# A Nanobody at the Surface of a WxcM-like Domain

The target, a WxcM-like domain-containing protein from Methanocalculus sp.: MDDICLKREKHIRDDGWLCELVSSKYSDEPFTGIHTYVVSVNPGCSRADHYHKKKEEWISITSGRVILSLEWVQGGRREEIVLDAESEGCRIIYIMPFVAHKIQNVSQGSSSIIVFSTMPEEEGDTIPYHIG

The starting nanobody: QVQLQESGGGLVQAGGSLRLSCAASGRISMIIRRGWYRQAPGKERELVATIIMNGKTNYADSVRGRFTIARDNAKNTVYLQMNSLNPEDTAVYYCNARRLTSTGPSSDEYWGQGTQVTVSS

The site combined strand residues of the target, including L6, W58 and Y94, with loops bearing the acidic D2, D3, D28 and E56. The nanobody reached it with all three CDRs and part of its framework. Residues are numbered sequentially along each chain, without an antibody numbering scheme. All structures and outcomes described here come from computational prediction and assessment of the interface, not from measurement. Each round altered the current lead, the best design up to that point, and was compared with it.

## CDR1, CDR2 and the aromatic patch

Round 1 made M30L in CDR1, and predicted affinity decreased sharply. The methionine had rested against target D3, I4, L6, W58 and Y94, whereas the variant could not be placed reliably. Leucine is also hydrophobic, but its shorter, branched side chain may have been unable to follow this surface.

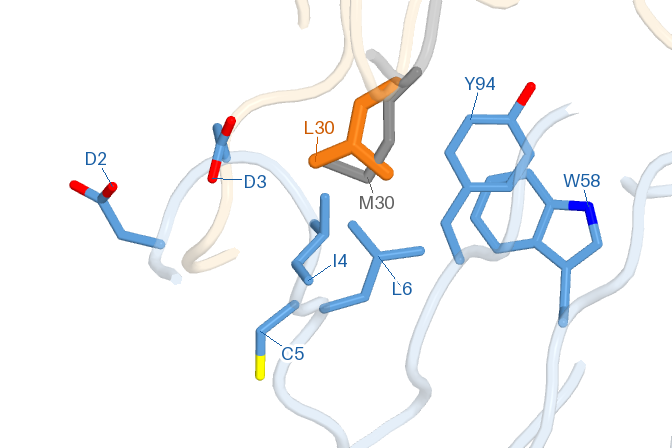
M30L near target L6, W58 and Y94, with the old side chain in gray, the new one in orange and target residues in blue. Each close-up shows one of several predicted models, with close polar atoms joined by dashes; a bond that most other predictions lack is treated as absent in the text.

With M53E in CDR2, round 2 ranked far lower. M53 had covered target P30, W58 and Y94 and lain against E56. No dependable complex emerged, plausibly because a carboxylate was costly to bury among rings and beside another acid.

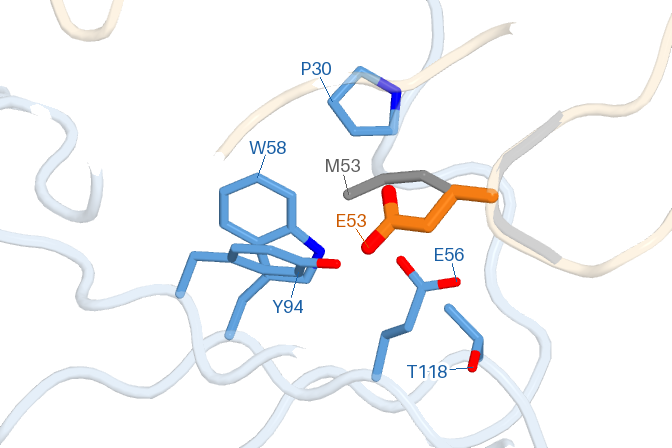
M53E laid onto the earlier pose, with target P30, E56, W58 and Y94.

Round 3 tried I28L in CDR1, and predicted binding was much weaker. I28 had leaned on target M96, and the leucine variant had no trustworthy placement. That contact hardly explained so large an effect; the shifted branch point may have disturbed the loop.

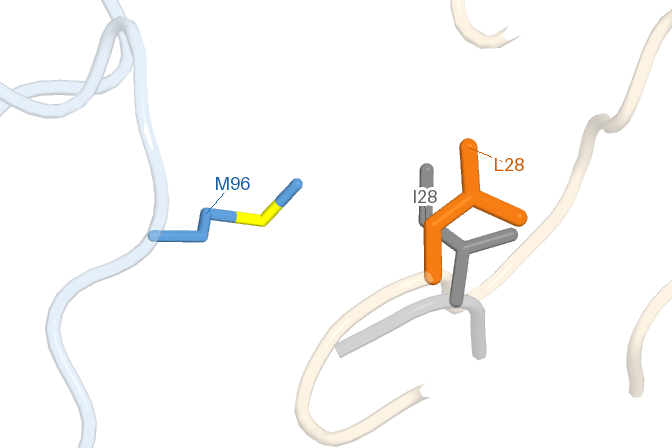
I28L beside target M96.

R27Y+I32L, both in CDR1, ranked far lower in round 4. R27 had formed a salt bridge with target D2 and touched D3, while I32 had met target E29 and P30. The binding mode became uncertain, and either the lost charge or the altered shape could have been responsible.

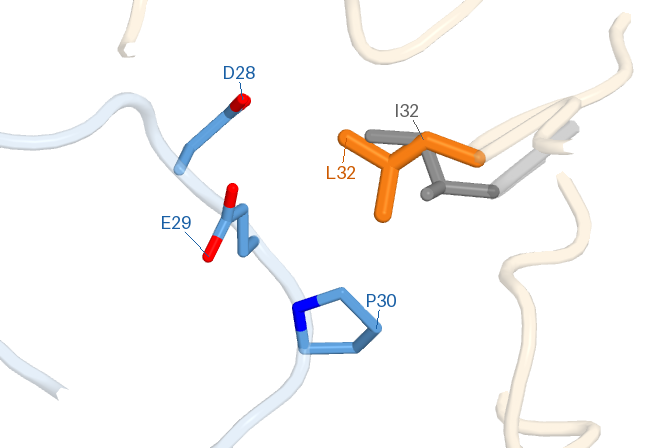
I32L with target D28, E29 and P30.

## CDR3 and the neighboring loops

Round 5 introduced S106G+E109D in CDR3, leaving predicted affinity about unchanged. Neither original residue had a persistent contact; G106 only grazed target S27, and D109 remained unengaged. Binder L100 gained target W58 while binder P105 lost target Y26, perhaps an even exchange. The pair was not kept.

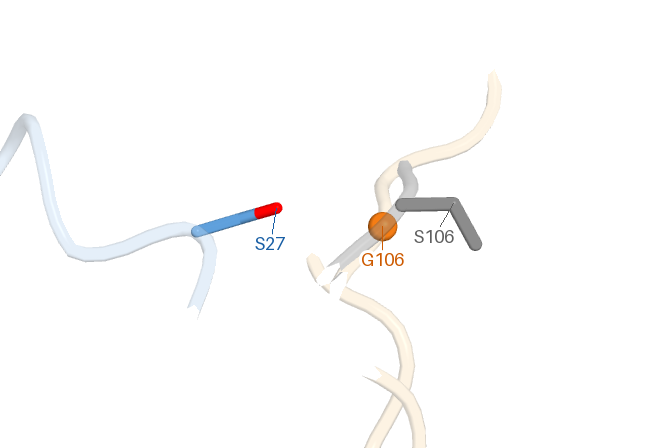
S106G near target S27.

In round 6, R27T+S102F made predicted binding much weaker, and the complex could not be modelled with confidence. Threonine could not reproduce the salt bridge from R27 to target D2. In CDR3, S102 had shared a backbone-to-backbone hydrogen bond with target K7, which a bulky ring might have displaced. The two effects could not be separated.

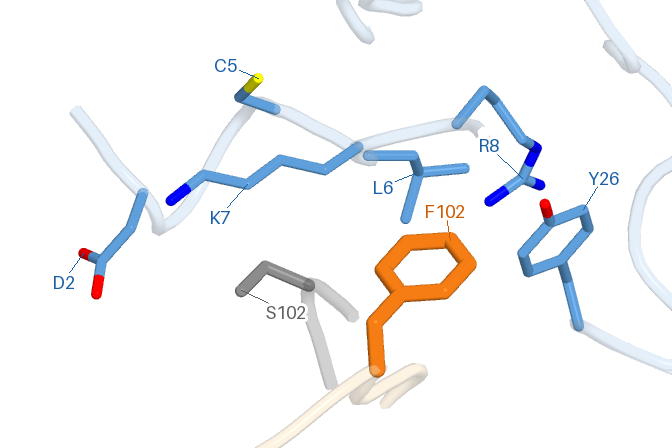
S102F laid onto the earlier pose, with target C5, L6, K7 and R8.

Round 7 placed N54V in CDR2 and ranked far lower. The asparagine had only brushed target T32 and T118, yet the variant had no reliable orientation. Asparagine adopts backbone angles that β-branched valine resists, so the cause may have lain in the loop's shape.

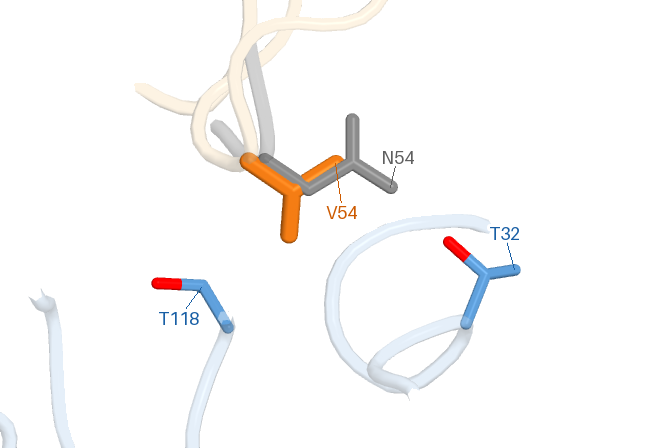
N54V laid onto the earlier pose, with target T32 and T118.

Predicted affinity decreased steeply with N54D+R99S in round 8, again without a credible complex. Aspartate added negative charge near an acidic site, while serine removed a CDR3 arginine that had lain against target D3. Both were plausibly unfavorable, but neither was tested alone.

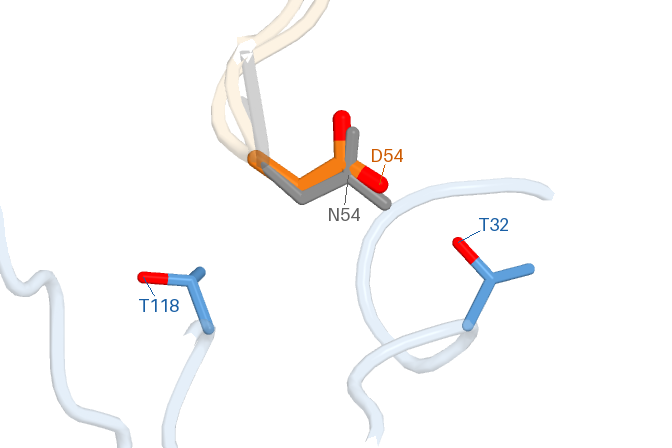
N54D laid onto the earlier pose, with target T32 and T118.

Round 9 made L100F in CDR3, and predicted binding was far weaker. Leucine had fitted against target L6 and P30. The variant's placement was unresolved, suggesting that a larger, rigid ring did not suit this space.

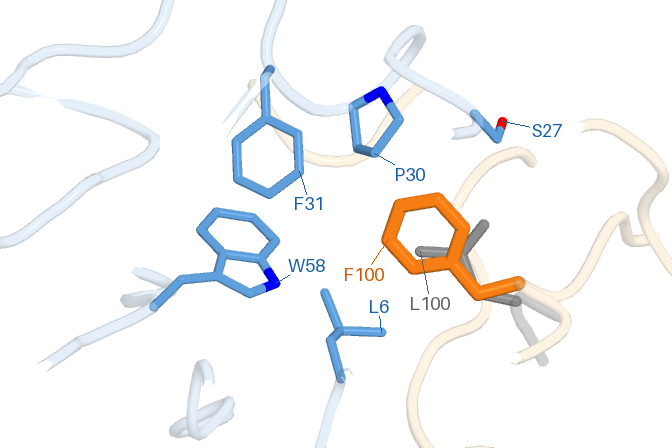
L100F with target L6, P30, F31 and W58.

Next door, T101R ranked higher in round 10 and became the current lead. Arginine, like threonine, made only glancing contact with target L6, but binder S102 gained a hydrogen bond to the backbone of target C5. The benefit appeared indirect, perhaps arising from loop geometry or from long-range attraction to the target's acids.

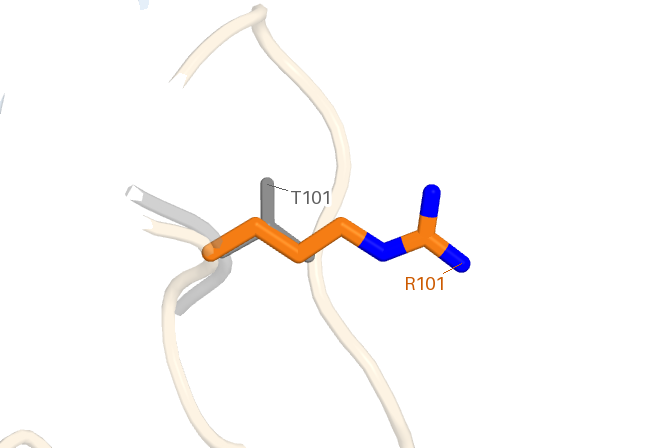
T101R, with no target residue close enough to be drawn.

With L100M in round 11, predicted affinity decreased. Methionine retained target L6 and reached S27 and W58, but gave up P30. Together with the phenylalanine result, this suggested that leucine's compact shape mattered more than extra reach, and L100 stayed.

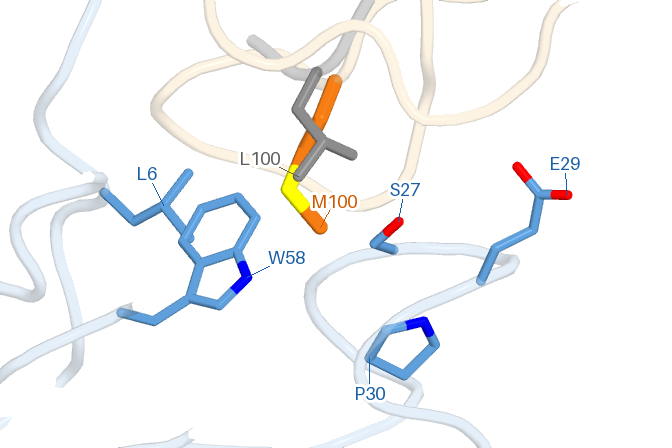
L100M with target L6, S27, P30 and W58.

## The loops around target E56, D3 and S27

Round 12 tried N54G, and predicted binding was stronger. In the current lead, N54 had hydrogen-bonded to the backbone of target T32; glycine instead bonded to target E56 through its own backbone. Its freedom to take unusual angles probably let CDR2 settle, consistent with the earlier valine result. N54G was carried forward.

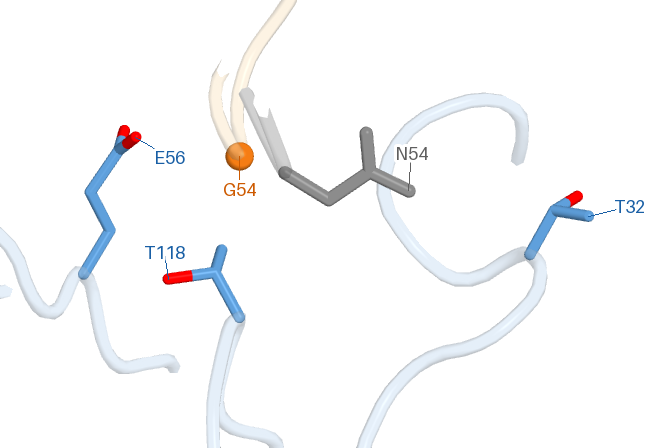
N54G with target T32, E56 and T118.

Round 13 combined S29Q+P105H, and predicted affinity increased. In CDR1, S29 had hydrogen-bonded to the backbone of target D3, whereas the longer glutamine lay across target D3, I4, W72 and M96. In CDR3, histidine preserved proline's contact with target Y26 and added a backbone hydrogen bond to target S27, whose backbone also paired with that of binder G104.

These gains apparently outweighed the loss of contacts from binder R27 to target D3, binder I28 to target M96, and binder S102 to target C5. Both substitutions joined the current lead, and neither could be credited alone.

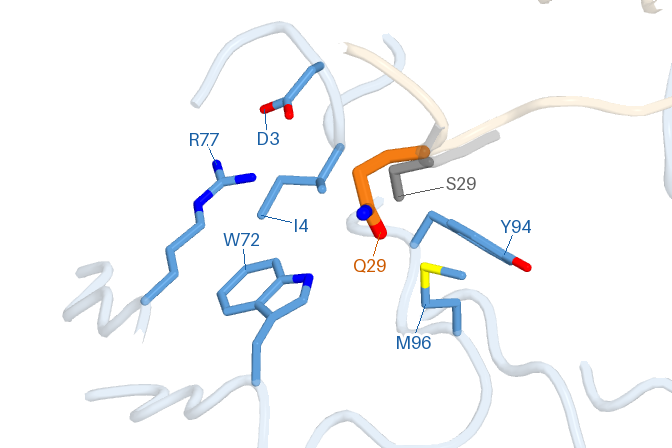
S29Q with target D3, I4, W72 and M96.

S107F in CDR3 ranked lower in round 14. Serine had hydrogen-bonded to target D28, while phenylalanine rested against target S27. Nonpolar contact with a small polar residue was probably poor compensation for that bond.

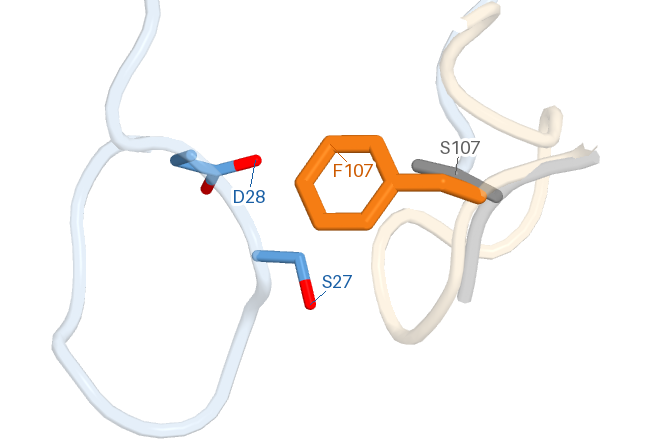
S107F with target S27 and D28.

Round 15 made H105D, and predicted binding was weaker. Histidine had lain against target Y26 and bonded to S27, but aspartate merely skimmed both. A ring probably suited the tyrosine better than a short acid, which may also have been repelled by target D28.

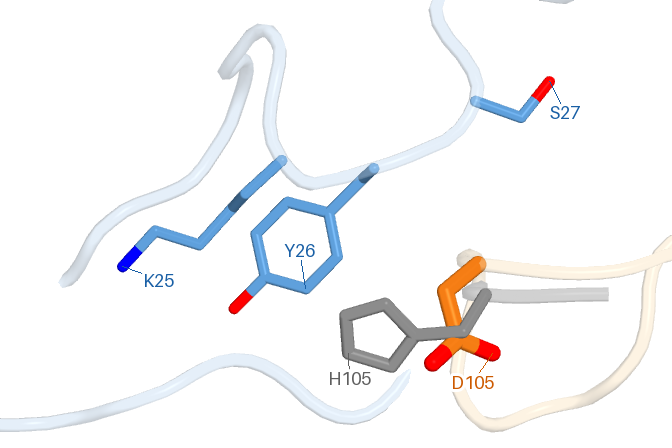
H105D with target K25, Y26 and S27.

## The target's N-terminal segment

After R99K in round 16, the ranking was essentially the same. Arginine had contacted target D3 and hydrogen-bonded to its backbone, while lysine scarcely reached it. Binder R27 moved its salt bridge from target D2 to D3, and binder I28 regained target M96, which may have compensated. The current lead kept R99.

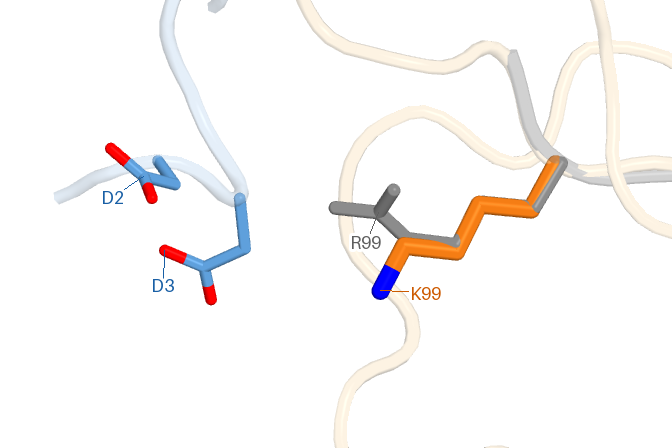
R99K with target D2 and D3.

Predicted affinity decreased with G54Y in round 17. Tyrosine lay against target T118 but lacked glycine's backbone bond to target E56, and binder R27 replaced R99 in resting against target D3. Once more, backbone freedom at position 54 seemed more valuable than side-chain bulk.

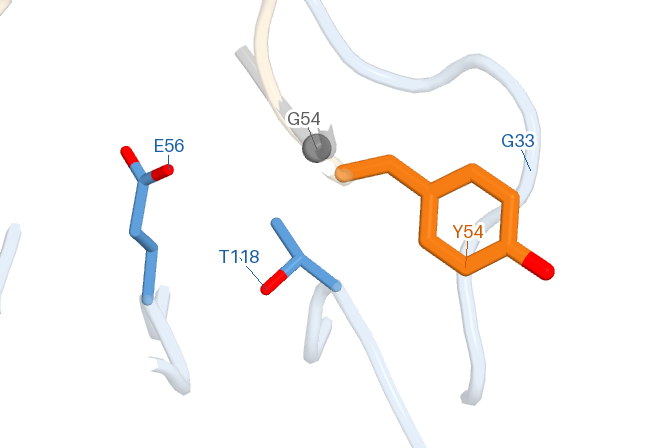
G54Y with target G33, E56 and T118.

Round 18 introduced T103P in CDR3 and ranked far lower. Threonine had lightly touched target K7, R8 and Y26; proline grazed only K7. Binder S102 lost its backbone pairing with target K7, while binder M30 lost target C5 and binder R99 no longer rested against target D3. New contacts from binder S102 to target C5 and binder L100 to target E29 did not compensate. Proline's constrained backbone probably pulled CDR3 out of alignment with the target strand.

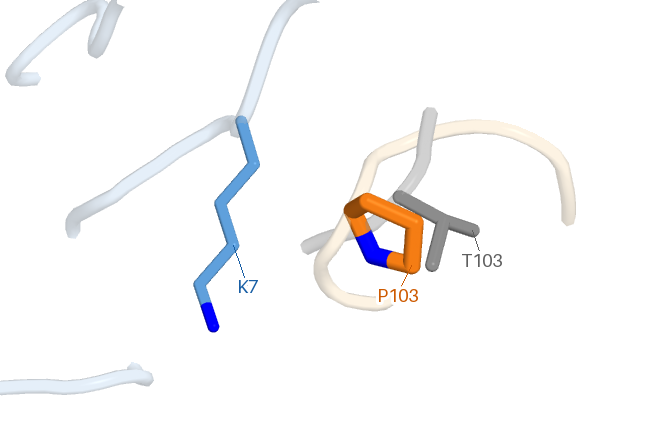
T103P beside target K7.

## The assembled interface

The best design was the lead from round 13, carrying S29Q+N54G+T101R+P105H. It ranked far higher than the starting nanobody, and its interface was predicted with confidence.

Its sequence: QVQLQESGGGLVQAGGSLRLSCAASGRIQMIIRRGWYRQAPGKERELVATIIMGGKTNYADSVRGRFTIARDNAKNTVYLQMNSLNPEDTAVYYCNARRLRSTGHSSDEYWGQGTQVTVSS

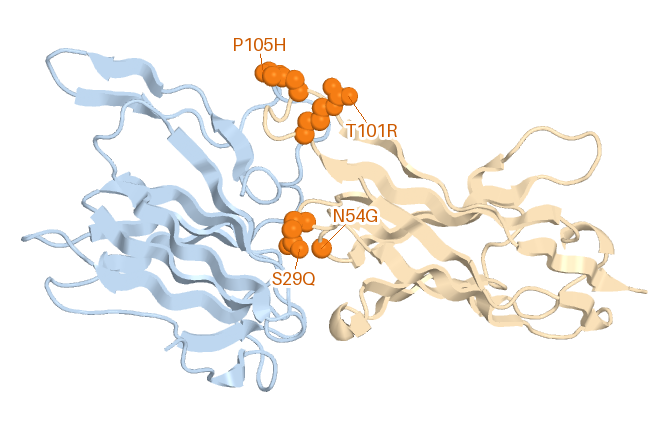
The whole final complex, with the target in pale blue, the binder in pale orange and side chains that differ from the start as orange spheres.

The predictions favored a closely fitted hydrophobic core: binder M30 and M53 against target W58 and Y94, and binder L100 against target L6 and P30. Even leucine at 30 or methionine at 100 fared worse, as did an acid at 53 or an aromatic ring at 100. Isoleucine was also preferred to leucine at binder position 28.

Around that core, the favored design met the target's acids with arginines: binder R27 with D2, R99 with D3, R98 with D28 and framework R71 with E56. Framework N73 and A74 covered target F98, although these framework residues and R98 were never varied. Binder R101 helped without a clear contact of its own, Q29 and H105 were favored as a pair, and S107 supplied a small hydrogen-bonding partner for target D28.

Finally, the predictions favored loops able to make backbone hydrogen bonds, from binder G54 to target E56, binder S102 to target K7, and binder G104 and H105 to target S27. They argued against valine or tyrosine at 54, proline at 103, an acid at 105 and an aromatic ring at 107.